# Three helices on a strand-and-loop surface: a binder for an Aspergillus DUF7907 domain

The target is a DUF7907 domain-containing protein from the fungus Aspergillus, possibly one domain of a longer chain. The binder is a minibinder of 63 residues, folded as three helices.

Target sequence: MFLSLASILLAAAPALSAPTTPYRYYLKSSTDLFLSSSMTFNGNTNYVLLTDKTLAQPLTLHASDGSITLDTSNVIGASSEAPVLLSNDKGLNDNYKLVVLGDQQSEDYTKGFSIDDDSGALSLDKEGFGGFVACTAAKGVKQVYWYSEGEGSGSLPVICDEVSFQRQWNLTATGSG

Starting binder sequence: SNPRLEYYLYVLIANYPPEEAIEKIRETIEKLKERGVDPEIVRRAEEILEEFKREVAAARAAQ

Predicted structure:
Amino acid sequence: MFLSLASILLAAAPALSAPTTPYRYYLKSSTDLFLSSSMTFNGNTNYVLLTDKTLAQPLTLHASDGSITLDTSNVIGASSEAPVLLSNDKGLNDNYKLVVLGDQQSEDYTKGFSIDDDSGALSLDKEGFGGFVACTAAKGVKQVYWYSEGEGSGSLPVICDEVSFQRQWNLTATGSG
Amino acid sequence: SNPRLEYYLYVLIANYPPEEAIEKIRETIEKLKERGVDPEIVRRAEEILEEFKREVAAARAAQ
């Protein structure tokens, strides 16, 4: 009976001991902005941003290593996707460092992300990881940084807010989906 | 228009000293031209660059 639940099932084929989870969804921040990115060109830093839903980018969490890749197919100068990297060499100070797009070919990206199946909350298994912040740049652009514990003891800059992320399956938050 | 491009240029302005930001924006515009993107996208990027250069010049004149 469970095996033949066509409503999903709506299809006869899926292996049905566990629901099919889409590989691609969005990350919505606690400030109601969505994970996104800047343009991508060779040789320049490619920033992870928070934007309204019109520029939100779908992403995949890879179960094999806990890496996240954003769909960059609509980004001028980009490949079809790019991985998320918590940088170690750029930031506001020694404690608040940039989140950027890395490089799949050179394996320059962050591993160890997970999403709680029930709550959708994003977490990261990384030594010294103290959370994410979103910082206002010029013209109201929001850049994503991460807090690196253990070096320095800087306070959160006044232009920044602590943020957390939850999975959101689609952009129709008002509920038709 | 391309809001993602504009955000990128503003992020360059926010993250680099003015001279370096100007250079990186010029490089970005050159790459847009090389890729043959919509000329309106290029024109808007050039407009942002010129506005920024005027802001830098005005700030320095006020010193």

## The site and the starting binder

The target offers a mixed surface. Its strands contribute small and nonpolar residues, among them Leu49, Ala137, Ala138 and Val141, together with the polar Ser36, Ser37 and Gln143. Its loops add Phe41, Asn42, Asn44, Tyr47, Leu55, Gln57 and Ile76, and one positive charge, Lys139.

Helix 1 of the binder makes most of the contacts. Near its start, Arg4 hydrogen-bonds to target Ser36 and Gln57 and to the backbone of Ser37 and Leu55. Further along, Tyr7, Tyr8, Tyr10 and Val11 pack on the target, and Asn15 hydrogen-bonds to Gln143. Helix 2 lays Lys31, Leu32 and Arg35 against Phe41. Helix 3 contributes Glu51, which forms a salt bridge with Lys139.

Everything that follows is computational: both the structures and the verdicts come from a prediction model's assessment of the interface, and no assay has tested them. Each design is compared with the template, meaning the best binder found up to that point.

## Helix 2 against Phe41

The first design makes two mutations on helix 2, lysine 31 to arginine and arginine 35 to leucine. The predicted binding outcome for the pair, with the starting binder as the point of comparison, is a gain, and both mutations pass into the template. Lys31 packs on target Phe41 and hydrogen-bonds to the backbone of Asn42; Arg31 keeps the packing but not the hydrogen bond. Residue 35 touches Phe41 before and after, now through a nonpolar side chain instead of a charged one. That may suit an aromatic ring, but the two mutations arrive together and the contacts do not divide the credit. On helix 1, Tyr10 also gains packing on Ala138.

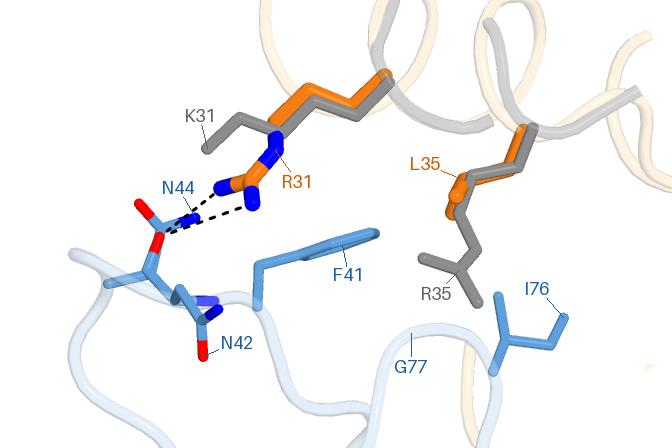
Lysine 31 to arginine and arginine 35 to leucine, with the old side chains in gray, the new ones in orange and target residues, including Phe41 and Asn42, in blue. Each close-up shows one of several predicted models, with close polar atoms joined by dashes; the text follows the consensus of the predictions, so the two can differ.

The next design pairs leucine 12 to arginine on helix 1 with leucine 35 to alanine on helix 2. Recognition of the target is predicted to be far poorer than in the template, which stays as it was. Leu12 only grazes target Tyr47, whereas Arg12 gains a hydrogen bond to the backbone of Thr45. Across the interface, Ala35 has no lasting contact with the target, so the packing of Leu35 on Phe41 is gone. Alanine is probably too short to replace it, though the share of the loss due to each mutation is unknown. The new hydrogen bond, at any rate, does not rescue the design.

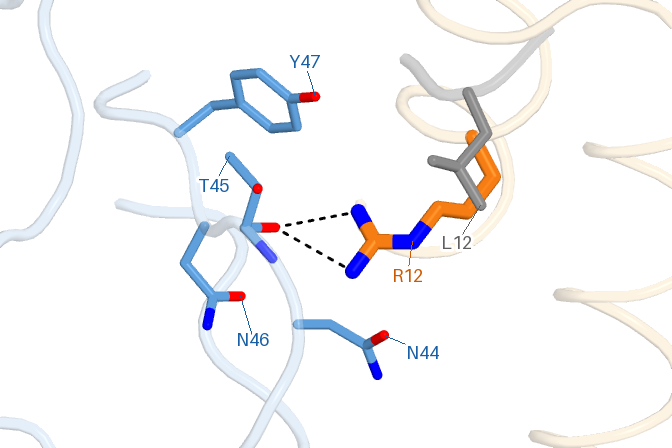
Leucine 12 to arginine, shown with target Asn44, Thr45, Asn46 and Tyr47.

## The start of helix 1, beside Ser36 and Gln57

Two mutations on helix 1 come next, arginine 4 to tyrosine and alanine 14 to tryptophan. This form of the binder is predicted to grip the target far less tightly, and the template is kept. Tyr4 still packs on Leu55, Gln57 and Val75 and still hydrogen-bonds to the backbone of Leu55. It loses Arg4's hydrogen bonds to Ser36, to Gln57 and to the backbone of Ser37. Trp14 stays on Ala137 and adds Ile159, while Asn2 gains packing on Ile76. More nonpolar contact therefore accompanies a worse result. A likely reason is that tyrosine cannot replace arginine's several hydrogen bonds, but the bulky Trp14 may also do harm.

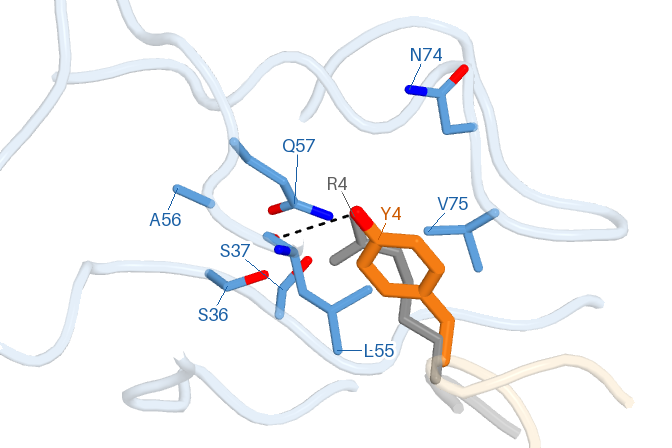
Arginine 4 to tyrosine, beside target Ser36, Ser37, Leu55, Gln57 and Val75.

Position 4 changes again in a design that joins asparagine 2 to serine with arginine 4 to glutamine. The predicted binding outcome, measured against the template, is a large loss, and neither mutation is kept. Residue 2 brushes Ile76 in both forms. At position 4 the change is stark: Gln4 packs on Val75 alone, and all of Arg4's hydrogen bonds disappear. Glutamine is polar but shorter and uncharged, which may leave it unable to serve so many partners. Elsewhere Tyr8 loses Tyr47 and Tyr10 loses Ala138, while Asn15 gains packing on Tyr47.

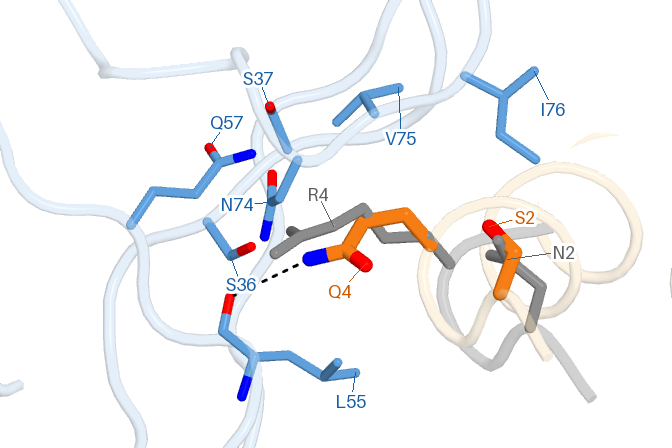
Asparagine 2 to serine and arginine 4 to glutamine, near target Ser36, Ser37, Leu55, Gln57, Val75 and Ile76.

## Phe41 again, then the middle of helix 1

Back on helix 2, one design carries arginine 31 to glycine and leucine 35 to aspartate. Recognition of the target is predicted to be about equal to that of the template, which does not change. Gly31, with no side chain to offer, merely skims Phe41 and Asn42, where Arg31 packed on the ring. Asp35 remains packed on Phe41 despite its charge, and Asn15 gains a hydrogen bond to Tyr145. The contacts do not explain why so large a chemical change costs so little. The result does caution against treating a nonpolar residue at position 35 as a strict requirement.

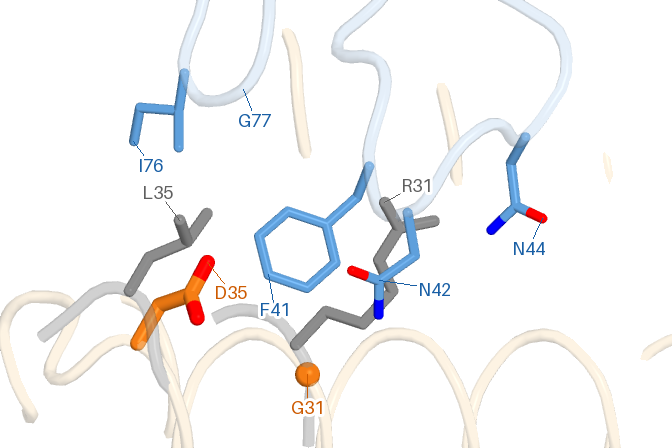
Arginine 31 to glycine and leucine 35 to aspartate, facing target Phe41, Asn42 and Ile76.

A single mutation follows on helix 1, tyrosine 7 to leucine. This form of the binder is predicted to grip the target more tightly, and Leu7 joins the template. Tyr7 packs on Leu49, Thr51, Leu55 and Val141; Leu7 retains only Leu49 and Leu55. Its neighbors rearrange. Val11 gains Ser38 and Leu49, and Tyr8 gains Thr40 but loses Tyr47. Arg4 gives up its hydrogen bond to the backbone of Ser37, and Tyr10 its packing on Ala138. Leucine is smaller than tyrosine and wholly nonpolar, which may fit better between two target leucines, even with fewer contacts of its own.

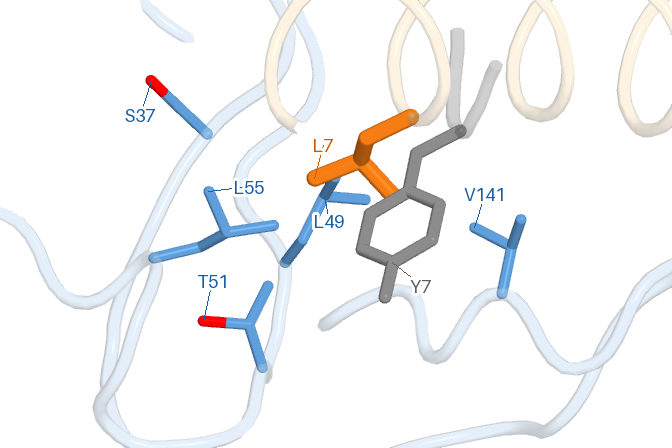
Tyrosine 7 to leucine, among target Leu49, Thr51, Leu55 and Val141.

## The tail of helix 3

The next design places two negative charges near the end of helix 3, alanine 57 to glutamate and alanine 59 to glutamate. The predicted binding outcome, compared with the template, is a wash, and the template stands. Neither alanine has a lasting contact with the target, and neither glutamate acquires one. With nothing nearby to meet, the added charge would be expected to matter little.

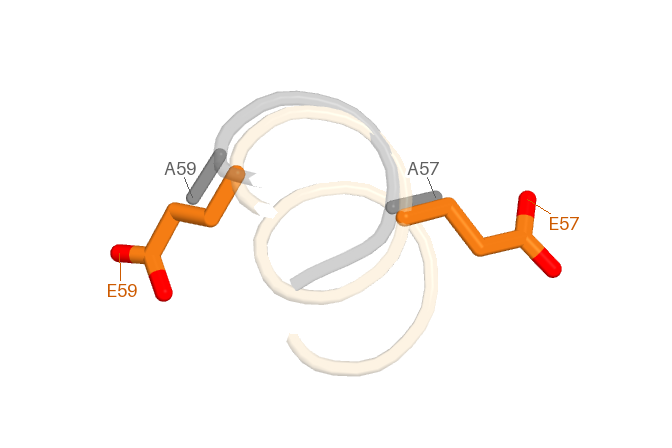
Alanine 57 to glutamate and alanine 59 to glutamate, with no target residue close enough to be drawn.

Alanine 59 to glutamate is also tried alone. Recognition of the target is again predicted to be about equal to that of the template, which is unchanged. Residue 59 remains out of the target's reach in both forms, so the simplest reading is that this position lies outside the working interface.

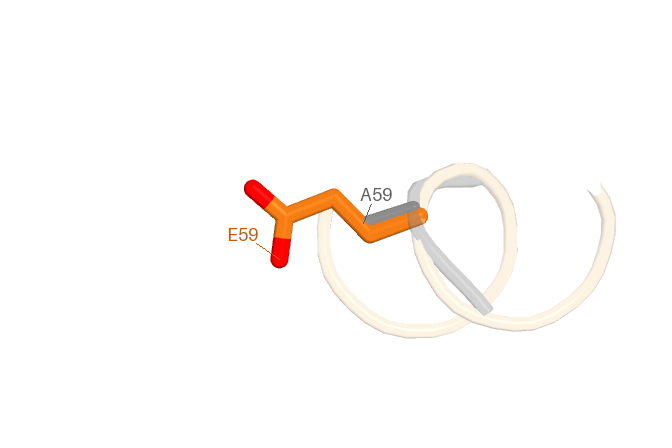
Alanine 59 to glutamate alone, again with no target residue close enough to be drawn.

## Helix 2 between Asn42 and Ile76

Leucine 32 to methionine, a single mutation on helix 2, exchanges one nonpolar side chain for another. The mutated binder is predicted to grip the target less tightly, so leucine stays. In the template, Leu32 packs on both Phe41 and Ile76. Met32 keeps Phe41 but loses Ile76. The missing contact offers a plausible reason for the loss: being nonpolar is not enough if the side chain no longer reaches both partners.

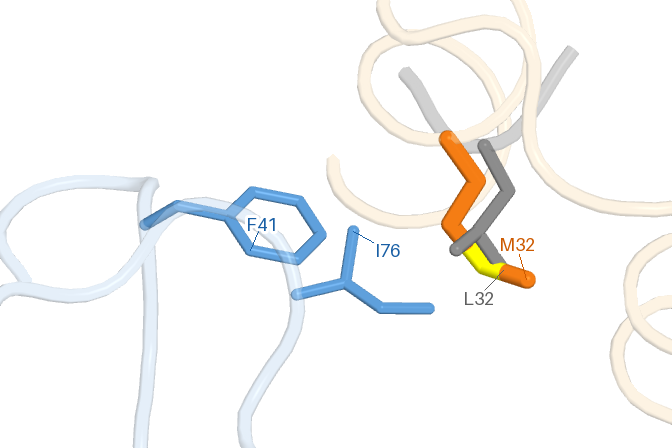
Leucine 32 to methionine, against target Phe41 and Ile76.

Lysine 24 to asparagine, also on helix 2, is tested alone. The predicted binding outcome, with the template as the point of comparison, is a wash, and lysine is retained. Lys24 hydrogen-bonds to Asn44. Asn24 does so too and adds a hydrogen bond to Asn42, while Tyr16 gains packing on Asn44. The extra polar contact brings no predicted benefit, perhaps because both side chains already satisfy Asn44.

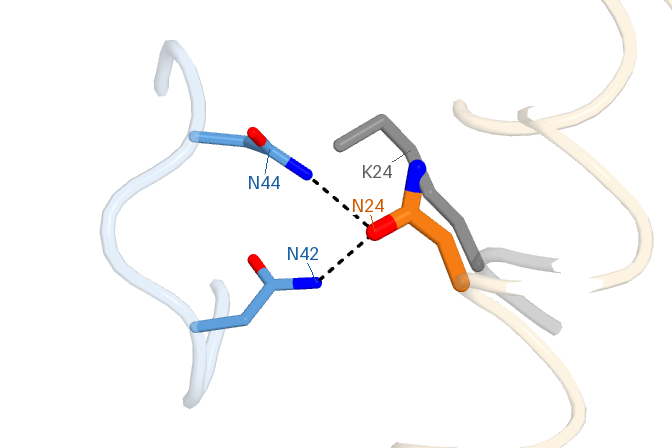
Lysine 24 to asparagine, next to target Asn42 and Asn44.

One turn further along helix 2, the mutation is glutamate 27 to serine. Recognition of the target is predicted to be about equal to that of the template, which is kept. Glu27 makes only marginal contact with Asn42, and so does Ser27. Removing a negative charge and shortening the side chain leave the interface much as it was, as might be expected where so little contact is at stake.

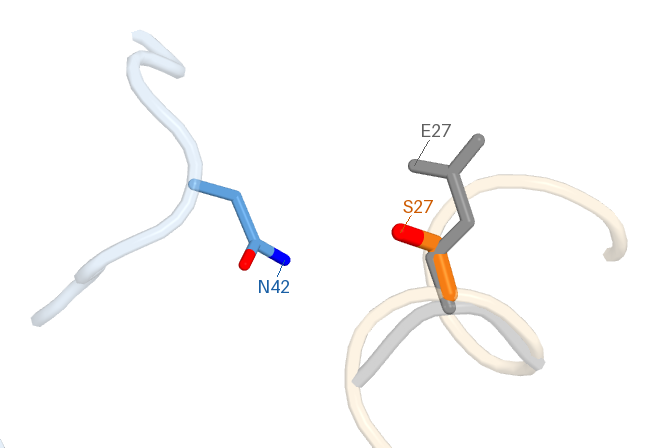
Glutamate 27 to serine, close to target Asn42.

## Both ends of the helix 1 contact face

The next design changes helix 1 in two places, proline 3 to alanine and asparagine 15 to arginine. It is predicted to grip the target more tightly than the template, and both mutations are carried forward. Residue 3 packs on Leu55 in either form. At position 15, packing on Tyr47 persists and Leu98 is added; the hydrogen bond to Gln143 gives way to one with the backbone of Lys90. Arginine's greater length may help it reach these new partners. The binder also shifts on the target. Arg4 recovers its hydrogen bond to the backbone of Ser37 and packs on Ser38 and Thr40, while Tyr8 loses Met39 and Thr40, and Val11 loses Ser38. The separate contributions of the two mutations remain unknown.

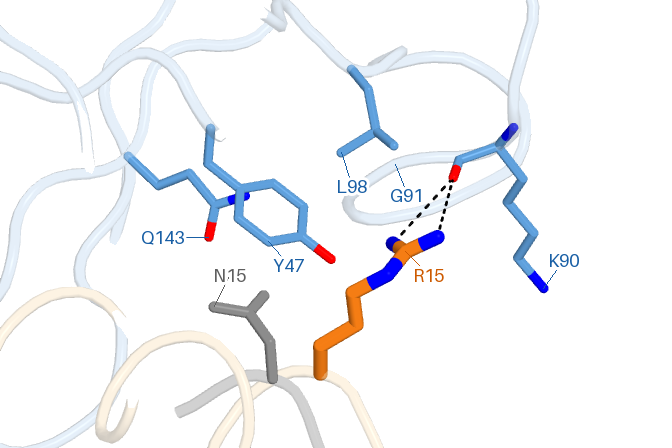
Asparagine 15 to arginine, with target Tyr47, Lys90, Leu98 and Gln143.

Alanine 3 to leucine and arginine 4 to methionine come together in the following design. The predicted binding outcome, set against the template, is a large loss, and the template keeps Ala3 and Arg4. The model finds no binding arrangement it can trust, so the new side chains have no contacts worth reading. What is at risk is clear from the template: Ala3 packs on Leu55, and Arg4 holds Ser36, Gln57 and the backbone of Ser37 and Leu55 by hydrogen bonds. Methionine cannot form those side-chain hydrogen bonds, a likely part of the problem, though Leu3 may contribute.

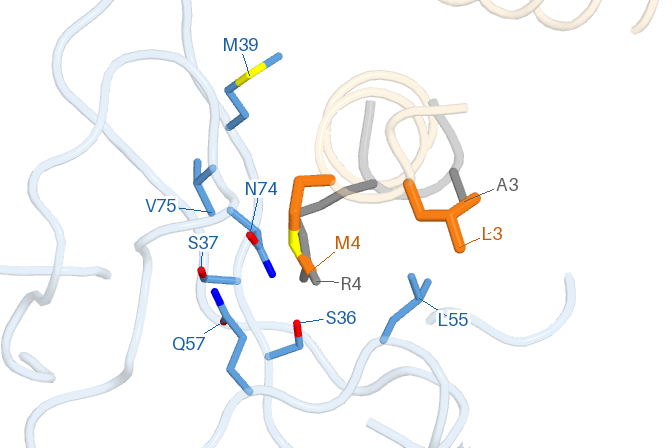
Alanine 3 to leucine and arginine 4 to methionine, beside target Ser36, Ser37, Leu55 and Gln57.

## The center of helix 1 and the Lys139 side

Another design enlarges two nonpolar side chains, with leucine 7 to tyrosine on helix 1 and leucine 35 to phenylalanine on helix 2. Recognition of the target is predicted to be far poorer than in the template, which remains in place. Here too the model gives no dependable placement of the binder. In the template, Leu7 packs on Leu49, Leu55 and Val141, and Leu35 on Phe41 and Ile76. The added bulk may be hard to accommodate at one or both positions. Restoring Tyr7 is consistent with the earlier preference for leucine there, but this pair cannot prove the point.

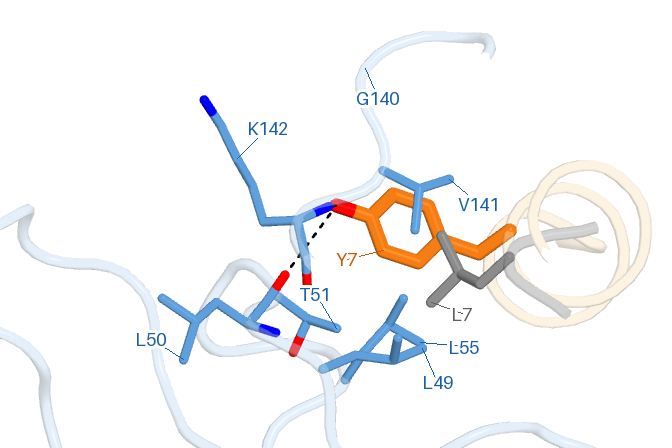
Leucine 7 to tyrosine, around target Leu49, Thr51, Leu55 and Val141.

Valine 11 to phenylalanine on helix 1 is next combined with glutamate 55 to alanine on helix 3. The double mutant is predicted to grip the target far less tightly, and neither mutation is adopted. Val11 packs on Tyr47 and Gln143 in the template, while Glu55 forms a salt bridge with Lys139. Alanine cannot make that salt bridge, and phenylalanine is much larger than valine; either change could hurt. With no reliable pose for the mutant, the two effects cannot be separated.

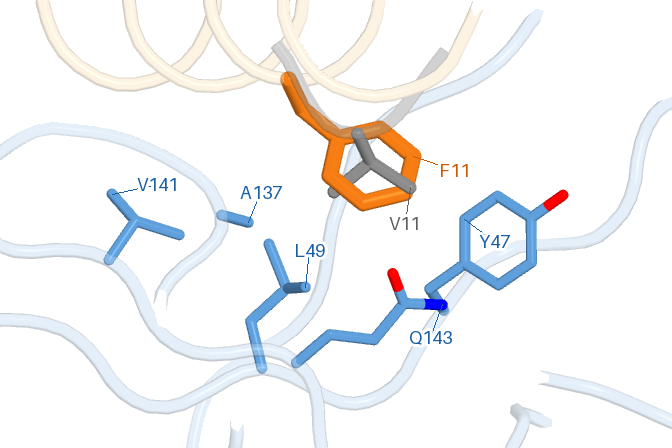
Valine 11 to phenylalanine, near target Tyr47, Leu49, Ala137, Val141 and Gln143.

Valine 11 to serine tests the same position by itself. The predicted binding outcome, relative to the template, is a large loss, so valine stays. Ser11 still packs on Tyr47 but loses Gln143. The damage extends along the helix: Arg4 loses its packing on Leu55, Leu7 loses Val141 and Tyr10 loses Ala138. Serine is smaller and more polar than valine, and probably fills this central spot poorly.

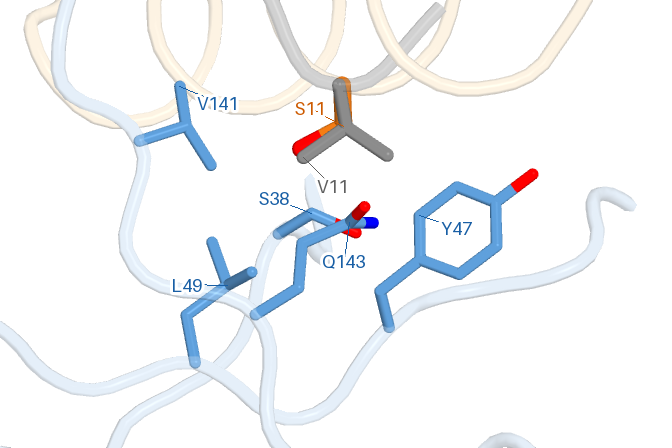
Valine 11 to serine, facing target Ser38, Tyr47, Leu49, Val141 and Gln143.

The last design unites tyrosine 10 to threonine on helix 1 with arginine 31 to leucine on helix 2. Recognition of the target is predicted to be far poorer than in the template, which is left unchanged. Tyr10 packs on Ala138, Lys139 and Val141, whereas Thr10 only brushes Ala137 and Ala138. Leu31 still packs on Phe41, as Arg31 did. The binder shifts, with Arg4 losing Leu55, Val11 exchanging Gln143 for Leu49, and Ile13 losing Ala138. The small threonine probably cannot cover the surface that tyrosine did, although Leu31 is not cleared of blame.

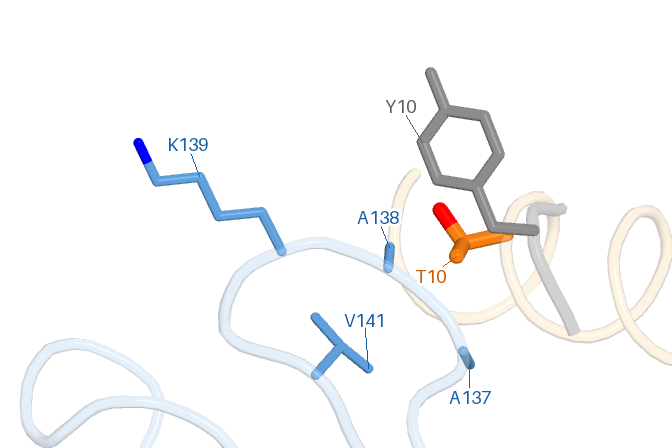
Tyrosine 10 to threonine, over target Ala137, Ala138, Lys139 and Val141.

## The best binder and what this target wants

The best binder is the template that carries alanine 3, leucine 7, arginine 15, arginine 31 and leucine 35. It is predicted to be far better than the starting binder, and its modelled interface is confident.

Final binder sequence: SNARLELYLYVLIARYPPEEAIEKIRETIERLKELGVDPEIVRRAEEILEEFKREVAAARAAQ

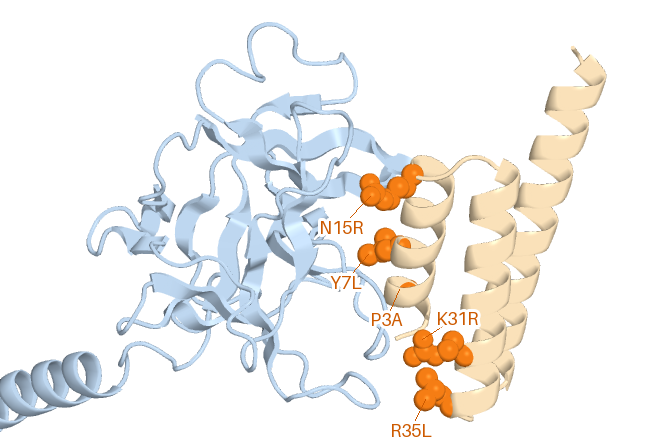
The whole final complex, with the target in pale blue, the binder in pale orange and the side chains that differ from the starting binder as orange spheres.

The predictions favor a binder whose first helix carries the interface. Near its start, position 4 wants arginine, whose side chain hydrogen-bonds to Ser36, Gln57 and the backbone of Ser37 and Leu55. Tyrosine, glutamine and methionine all accompany large predicted losses there, though always with a second mutation. Position 7 favors leucine over tyrosine against Leu49 and Leu55, as the single mutation shows.

Position 11 wants a compact nonpolar residue. Serine alone is costly, and phenylalanine fares badly in a pair. Tyrosine at position 10 covers Ala138, Lys139 and Val141, and is best left in place. Arginine at position 15 looks useful for reaching Leu98 and the backbone of Lys90, but its gain is shared with alanine 3.

On helix 2, leucine 32 is preferred to methionine for packing on Phe41 and Ile76. Leucine at position 35 belongs to the best binder, yet aspartate is tolerated there alongside glycine 31, so its importance is less certain. On helix 3, Glu51 and Glu55 suit the positive charge of Lys139; their value is plausible but never tested in isolation.

The predictions advise against trading Arg4's hydrogen bonds for nonpolar contact, or shrinking the side chains at the center of helix 1. They also suggest expecting little from positions 24, 27 and 59, where the single mutations tried leave predicted binding about the same. More contacts do not by themselves make a better binder here; what matters more is which residues make them.